The binder covers a surface of a cupin type-2 domain-containing protein made mostly of loops, with charged side chains scattered among glycines and prolines. All effects on binding described here, like the structures behind them, are predicted by computation and have not been measured.

Target sequence: MPRIDIETLETRSGCSYPHPFKEVCLGATWRKLGDAAGLTDFGVNLVRLPPGKWASQRHWHTHEDEFVWVLEGEVVLVEDGGETVLRAGDCAAWKAGVPDGHHLQNRSGADAVYLEVGSRRPDTDACDYPDIDMVAGPDGYRHRDGRPYPED

Starting binder: GVEEAAKRIDRIVRIAGESHILLYMLRRLLKKVSDEDIEELKERYKNITDYSSFERKMIMRALNER

Predicted structure:
Amino acid sequence: MPRIDIETLETRSGCSYPHPFKEVCLGATWRKLGDAAGLTDFGVNLVRLPPGKWASQRHWHTHEDEFVWVLEGEVVLVEDGGETVLRAGDCAAWKAGVPDGHHLQNRSGADAVYLEVGSRRPDTDACDYPDIDMVAGPDGYRHRDGRPYPED
Amino acid sequence: GVEEAAKRIDRIVRIAGESHILLYMLRRLLKKVSDEDIEELKERYKNITDYSSFERKMIMRALNER
Repeated sequence: MPRIDIETLETRSGCSYPHPFKEVCLGATWRKLGDAAGLTDFGVNLVRLPPGKWASQRHWHTHEDEFVWVLEGEVVLVEDGGETVLRAGDCAAWKAGVPDGHHLQNRSGADAVYLEVGSRRPDTDACDYPDIDMVAGPDGYRHRDGRPYPED
Repeated sequence: GVEEAAKRIDRIVRIAGESHILLYMLRRLLKKVSDEDIEELKERYKNITDYSSFERKMIMRALNER
């Protein structure tokens, strides 16, 4: 099994969300660990989330499982049922198809670092975003009535 | 042209965080590319090593569907 040399991997950044949902997520960076080893069935990413930033808009997936493991610092996990602080060593996971919108926010004064794993179903998966008028699927980002968001 | 399409593919691959969004954005881009340029892009990306196996799989899938 080949070792992944994390320190040589490209650092990625950016966000595909339409405005106005993009700004609060800009500033996170990641390195694609699973892809470095040629994995295709799921993504494994090392994420650095700066103070005040969100990992994503709060969402749930119809067909993709998600898993996170906090390695450094802390984040707030926000779900339908409330908020939980996750610190180094803590894990969370979300089963595909369970409609409990979730995301991570960094409300601390220091970077948070976590491992993120997600399965990949590009043809069938969709995301619902409970706090905003948005869904996403194989046909892109749309309002709940089906109108597309303006493309940038 | 081919070079402009390649620049846009690179941008999409770098920013799309969801697998369905990655594939959607690639499909949308490639609908605007000429048939001649599509064939050149297929040859370019078929054996490219600049991207992960997953990224190349999505690029080639979108190209082959075109």

Each trial mutates the best binder so far, called the reference. Mutated residues are the binder's, and the partners they touch are the target's.

Trial 1 changes arginine 28 to lysine and phenylalanine 54 to glutamate. Arg28, in helix 2, forms a salt bridge with target Glu151; Phe54, in helix 4, rests on Thr40 and Arg120. Predicted affinity falls. Lysine keeps the bridge while glutamate loses Thr40, making position 54 the likelier cause.

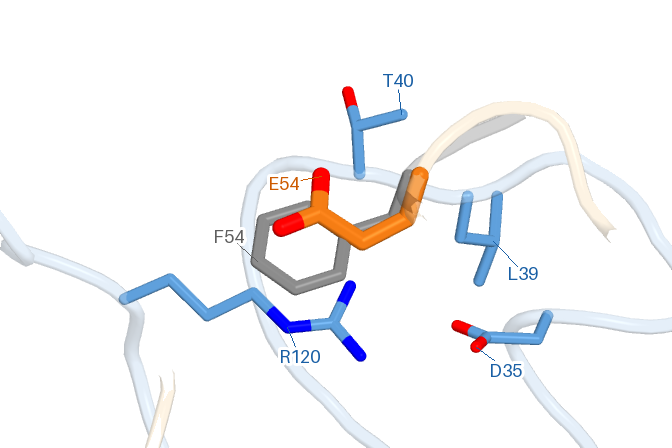
Phenylalanine 54 to glutamate near target Thr40 and Arg120, with the old side chain gray, the new orange and target residues blue. In every panel, a dashed line is a polar contact in that particular model; a bond that most other predictions lack is treated as absent in the text.

Trial 2 changes arginine 14 to alanine and histidine 20 to methionine. Arg14, in helix 1, pairs with target Glu10 but lies near the like-charged Arg12; His20, in helix 2, touches Pro122 and its surroundings and hydrogen-bonds to Asp125. Predicted affinity holds about steady. Both polar links disappear, so neither seems essential, though methionine's added contact with Cys127 may compensate.

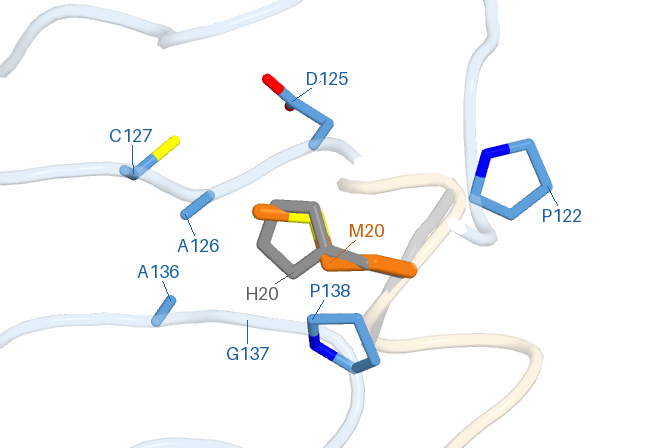
Histidine 20 to methionine near target Pro122, Asp125 and Cys127.

Trial 3 changes glycine 17 to glutamine and histidine 20 to alanine. Gly17, in the loop before helix 2, only grazes target Ser16, while His20 bonds to Asp125. The variant is expected to be a stronger binder and becomes the reference. Gln17 lies along Cys15, Ser16 and Tyr17, with a backbone hydrogen bond to Ser16, and Ala20 retains Pro122 and Gly137. Binder Ile15 and Glu18 also gain hydrogen bonds, suggesting a better-seated loop.

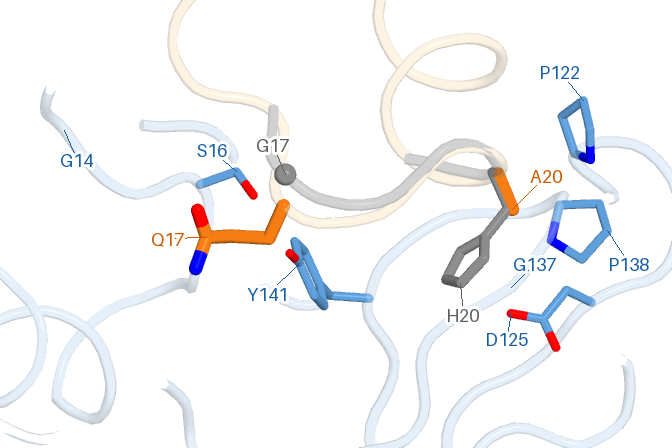
Histidine 20 to alanine and glycine 17 to glutamine near target Ser16, Pro122 and Gly137.

Trial 4 changes arginine 28 to serine and glutamate 55 to glycine. Arg28 pairs with target Glu151, and Glu55, in helix 4, with Arg12 and Lys32. Predicted affinity falls sharply, and the binder cannot be placed reliably. Neither replacement can form salt bridges, and glycine may also loosen the helix.

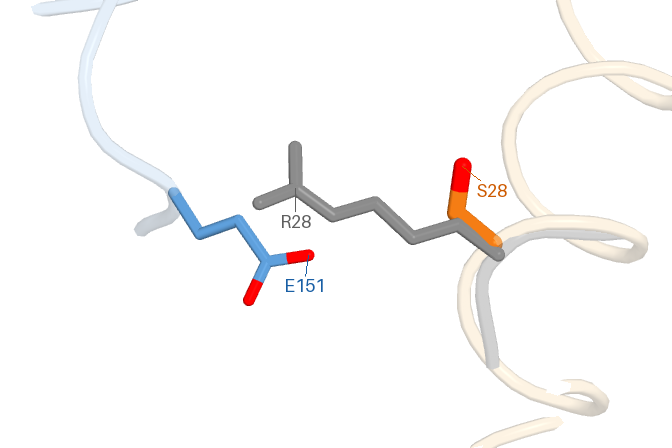
Arginine 28 to serine, overlaid on the reference pose, near target Glu151.

Trial 5 changes arginine 14 to lysine, methionine 25 to histidine and serine 53 to leucine. These residues respectively pair with target Glu10, brush Ser16 and rest on Gly38. The result is a much poorer predicted binder. With no dependable model of the complex, the cause is unclear.

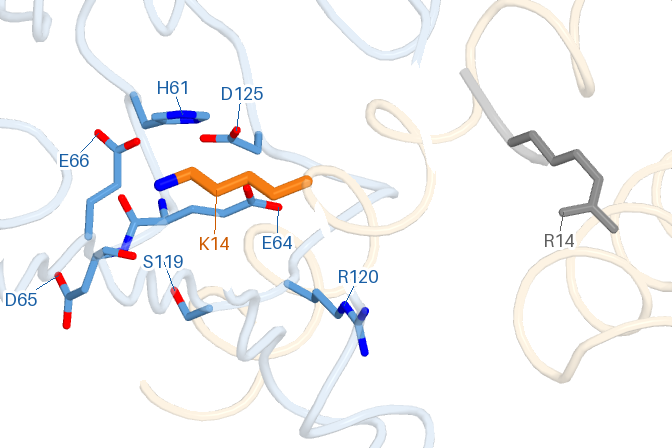
Arginine 14 to lysine, overlaid on the reference pose, near target Glu64, Glu66 and Arg120.

Trial 6 changes serine 19 to lysine, isoleucine 21 to valine and arginine 28 to lysine. Ser19, early in helix 2, hydrogen-bonds to target Glu64 beside Arg120; Ile21 covers Ala136, Gly140 and Tyr141; Arg28 pairs with Glu151. Predicted affinity drops steeply, leaving the binding position uncertain. Lys19 may be too long and too positive to sit beside Arg120.

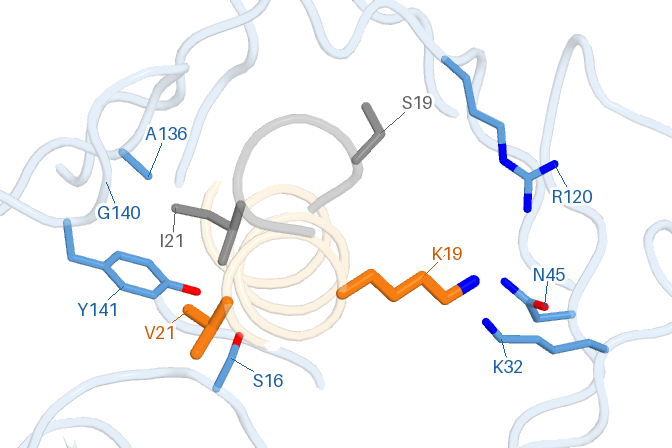
Isoleucine 21 to valine and serine 19 to lysine, overlaid on the reference pose, near target Arg120 and Tyr141.

Trial 7 changes isoleucine 15 to serine and phenylalanine 54 to tyrosine. Ile15, in the loop, lies along target Gly14 to Ser16, and Phe54 against Thr40 and Arg120. The variant is expected to be a weaker binder. Tyrosine keeps both partners, whereas Ser15 retains only a backbone hydrogen bond, which points to lost nonpolar packing.

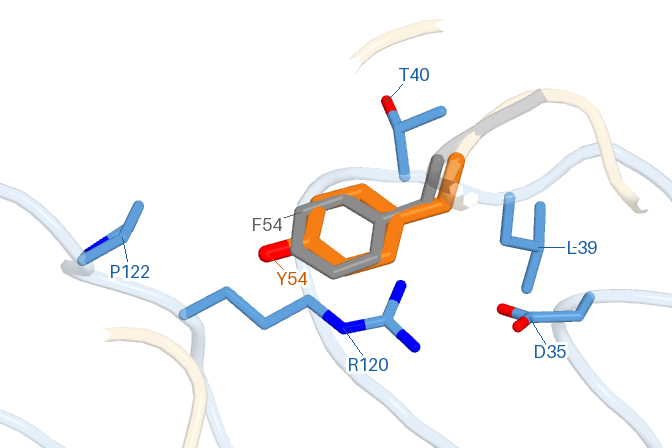
Phenylalanine 54 to tyrosine near target Thr40 and Arg120.

Trial 8 changes isoleucine 21 to glutamate and tyrosine 24 to leucine. In helix 2, Ile21 covers target Ala136, Gly140 and Tyr141, and Tyr24 covers Pro138 to Gly140. Predicted affinity is essentially unchanged. Glu21 hydrogen-bonds to Ser16 and Leu24 takes over isoleucine's patch, apparently an even trade.

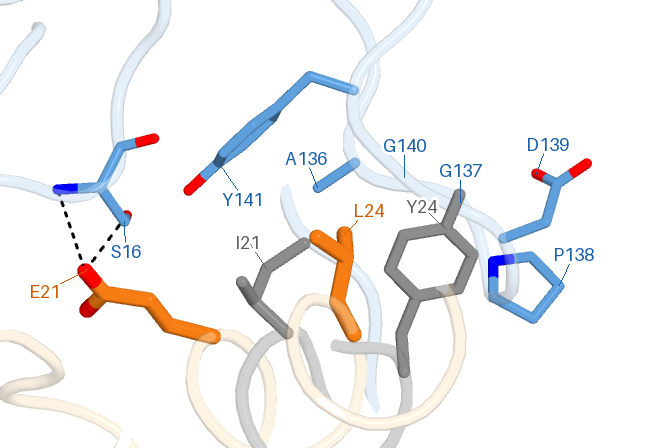
Tyrosine 24 to leucine and isoleucine 21 to glutamate near target Ser16, Gly140 and Tyr141.

Trial 9 changes tyrosine 24 to glutamine, arginine 27 to glutamine and phenylalanine 54 to tryptophan. Tyr24 lies on the target's Pro138 loop, Arg27 just reaches Asp123, and Phe54 meets Thr40 and Arg120. This is a far poorer predicted binder, without a trustworthy placement. Removing one ring and enlarging another may disturb both helices' fit.

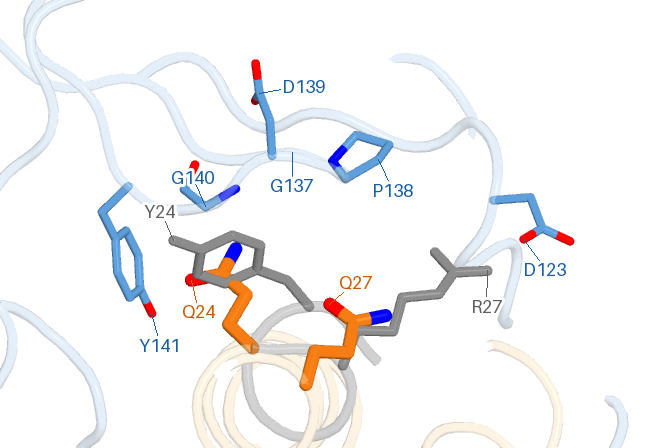
Tyrosine 24 and arginine 27 to glutamine, overlaid on the reference pose, near target Asp123 and Pro138.

Trial 10 changes alanine 16 to leucine and methionine 25 to tyrosine. Both original residues only skim target Ser16. Predicted affinity falls heavily, and no convincing complex emerges. Such light contacts explain little, though there may be no room for the added bulk.

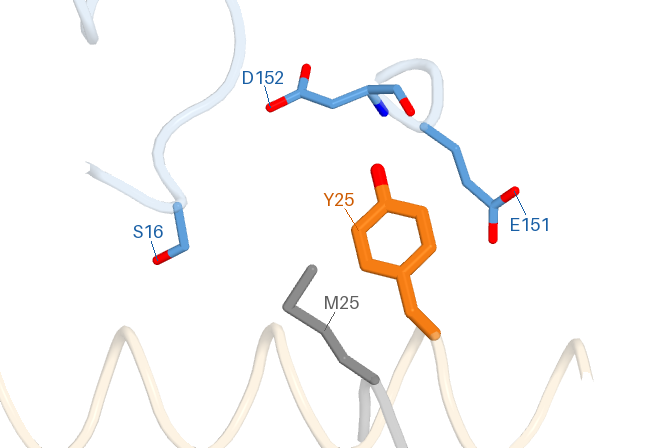
Methionine 25 to tyrosine, overlaid on the reference pose, near target Ser16 and Glu151.

Trial 11 changes tyrosine 24 to histidine and serine 53 to glutamate. Tyr24 rests on target Pro138 to Gly140, and Ser53 on Gly38. Predicted affinity rises, making this the reference. His24 preserves the packing and hydrogen-bonds to Glu151 and the Pro138 backbone, while Glu53 touches Thr40. A small polar ring plausibly suits this loop, although either mutation could contribute.

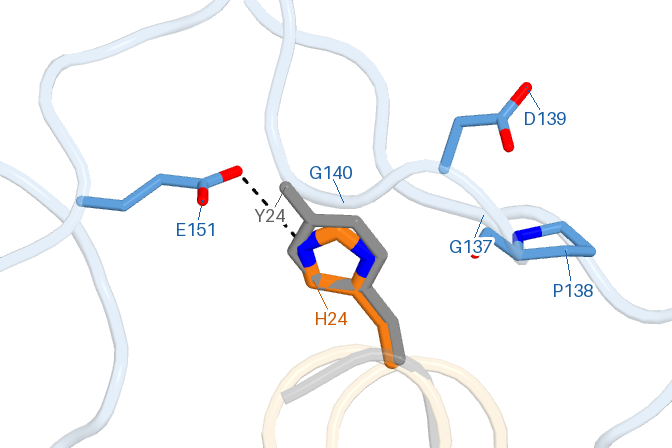
Tyrosine 24 to histidine near target Pro138 and Glu151.

Trial 12 changes isoleucine 15 to phenylalanine, glutamate 18 to alanine and serine 19 to alanine. Ile15 touches target Ser16, Glu18 hydrogen-bonds to Tyr129 and Tyr141, and Ser19 to Glu64. The variant is a poorer predicted binder. Phe15 shifts to Gly14, and the alanines give up those hydrogen bonds without new contacts, a likely cost.

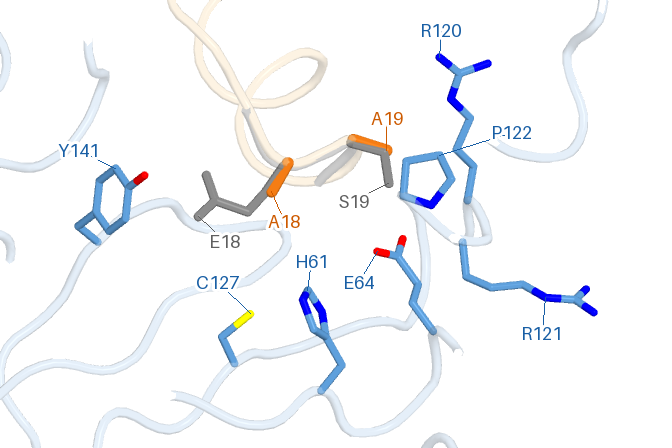
Serine 19 and glutamate 18 to alanine near target Glu64 and Tyr141.

Trial 13 changes arginine 14 to tyrosine and isoleucine 21 to glutamate. Arg14 pairs with target Glu10, and Ile21 covers the Tyr141 patch. Predicted affinity stays about level. Tyr14 lies against Glu10 and Arg12 and bonds to the Thr11 backbone, while Glu21 again bonds to Ser16, perhaps offsetting the lost contacts.

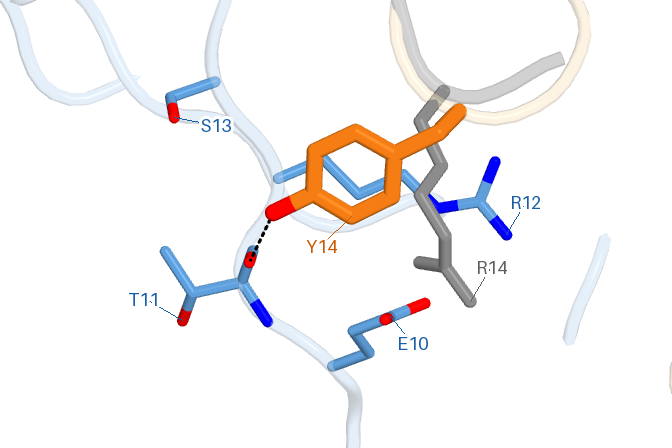
Arginine 14 to tyrosine near target Glu10, Thr11 and Arg12.

Trial 14 changes serine 19 to lysine and phenylalanine 54 to glutamine. Both original residues touch target Arg120, and Ser19 also bonds to Glu64. The variant is expected to be a much weaker binder, with no reliable placement. Lys19 again falls under suspicion, but so does the missing ring.

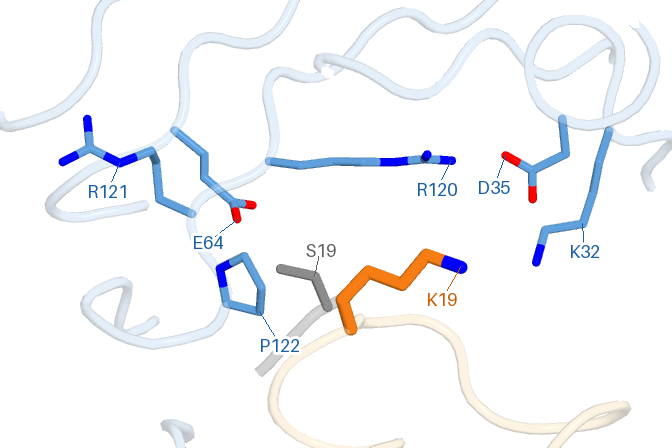
Serine 19 to lysine near target Glu64, Arg120 and Pro122.

Trial 15 changes leucine 23 to methionine and phenylalanine 54 to glutamate. Leu23, in helix 2, sits on target Pro122, and Phe54 on Thr40 and Arg120. Predicted affinity falls a long way. Glu54 gains a salt bridge with Arg120, but Met23 scarcely reaches Pro122, suggesting that a charge pair cannot replace the nonpolar packing.

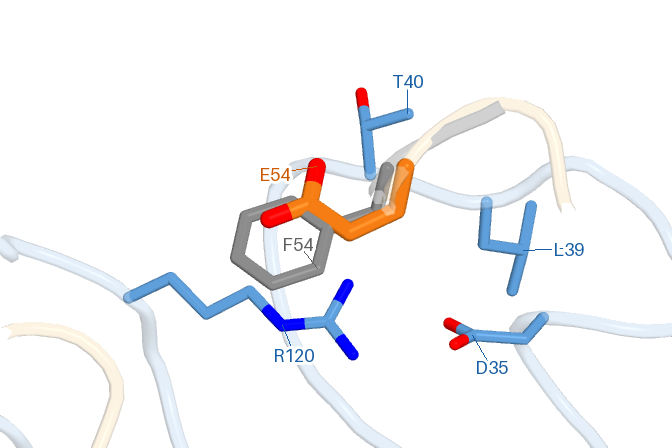
Phenylalanine 54 to glutamate near target Thr40 and Arg120.

Trial 16 changes alanine 16 to asparagine, glutamate 53 to aspartate and arginine 61 to tyrosine. Ala16 grazes target Ser16, Glu53 touches Thr40, and Arg61, in helix 4, pairs with Asp123. Predicted affinity hardly moves. Asn16 and Asp53 make only faint contact, while Tyr61 hydrogen-bonds to Asp123, so a charge seems optional at 61.

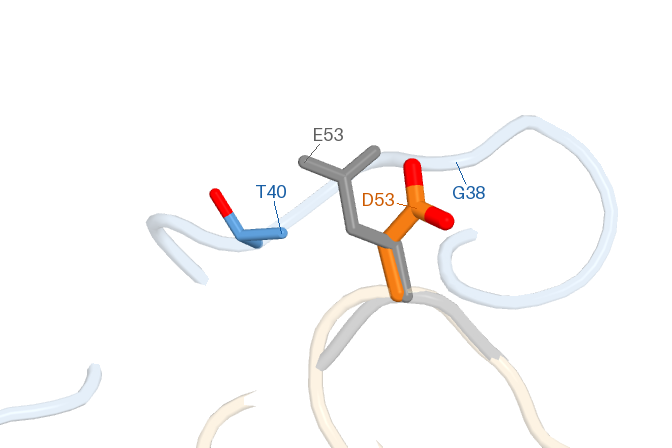
Glutamate 53 to aspartate near target Gly38 and Thr40.

Trial 17 changes isoleucine 15 to valine, glutamate 18 to proline and methionine 25 to lysine. Ile15 touches target Ser16, Glu18 bonds to Tyr129 and Tyr141, and Met25 brushes Ser16. The variant is a better predicted binder and becomes the reference. Val15 spans Gly14 to Ser16, Pro18 meets Cys127, and Lys25 pairs with Glu151. Binder Ala16 gains backbone hydrogen bonds to Gly14 and Ser16, perhaps because proline stiffens the loop.

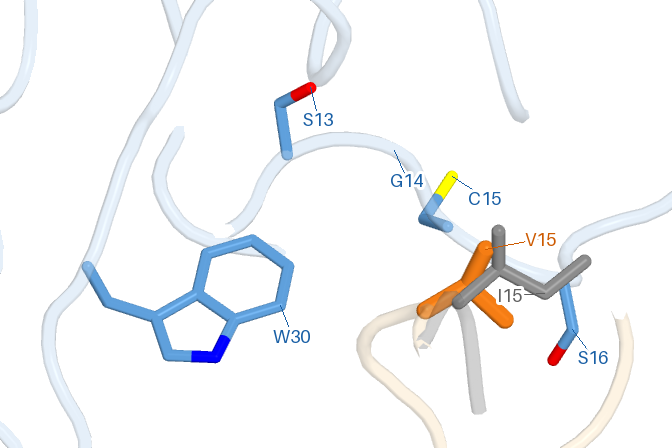
Isoleucine 15 to valine near target Gly14, Cys15 and Ser16.

Trial 18 changes isoleucine 21 to leucine and glutamate 55 to lysine. Ile21 covers the target's Tyr141 patch, and Glu55 pairs with Arg12 and Lys32. Predicted affinity plunges. Leucine keeps the same partners, whereas Lys55 loses both bridges and puts a positive charge beside Arg12, the probable cause.

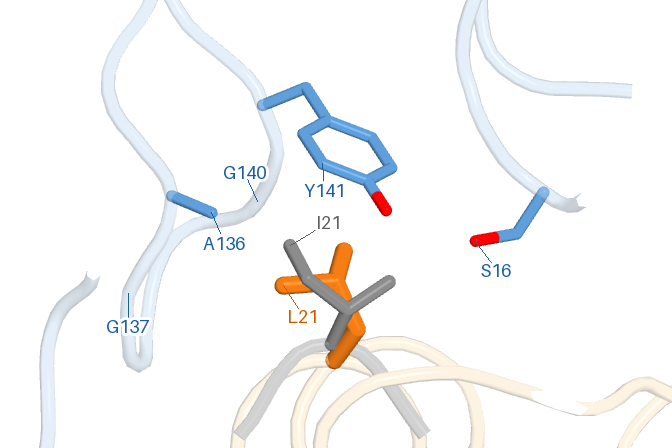
Isoleucine 21 to leucine near target Ala136, Gly140 and Tyr141.

Trial 19 changes alanine 16 to leucine, lysine 25 to histidine and phenylalanine 54 to alanine. Ala16 bonds to the target backbone at Gly14 and Ser16, Lys25 pairs with Glu151, and Phe54 meets Thr40 and Arg120. The variant is expected to be a weaker binder. The backbone bonds, salt bridge and Arg120 contact all vanish, and any could matter.

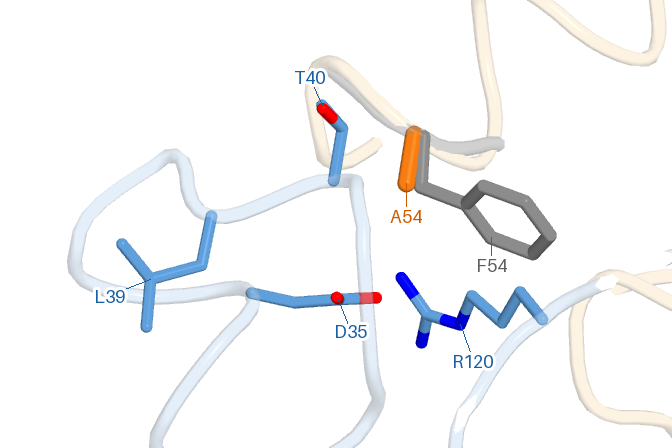
Phenylalanine 54 to alanine near target Thr40 and Arg120.

The best design comes from trial 17 and is a far better predicted binder than the start. It carries Val15, Gln17, Pro18, Ala20, His24, Lys25 and Glu53.

Final binder: GVEEAAKRIDRIVRVAQPSAILLHKLRRLLKKVSDEDIEELKERYKNITDYSEFERKMIMRALNER

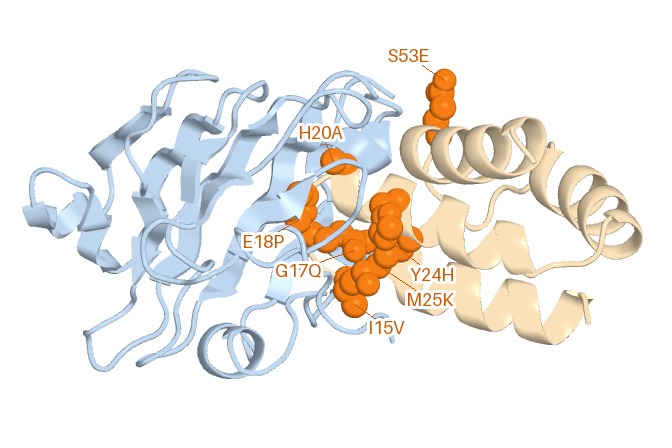
The final complex, with the target pale blue, the binder pale orange and side chains that differ from the start as orange spheres.

Because mutations always come in groups, preferences at single positions are inferences. The predictions favor a binder loop fitted closely to target Gly14 through Ser16, with a branched nonpolar residue at 15, alanine at 16, glutamine at 17 and proline at 18. In helix 2 they favor small residues at 19 and 20 and leucine at 23 around target Pro122, histidine at 24 on the Pro138 loop, and positive side chains toward Glu151. In helix 4 they favor phenylalanine at 54 against target Thr40 and Arg120, and glutamate at 55 facing Arg12 and Lys32. Binder positions 14, 21 and 61 appear more tolerant. The changes to avoid are leucine at 16, lysine at 19, replacement of Phe54 and loss of the negative charge at 55.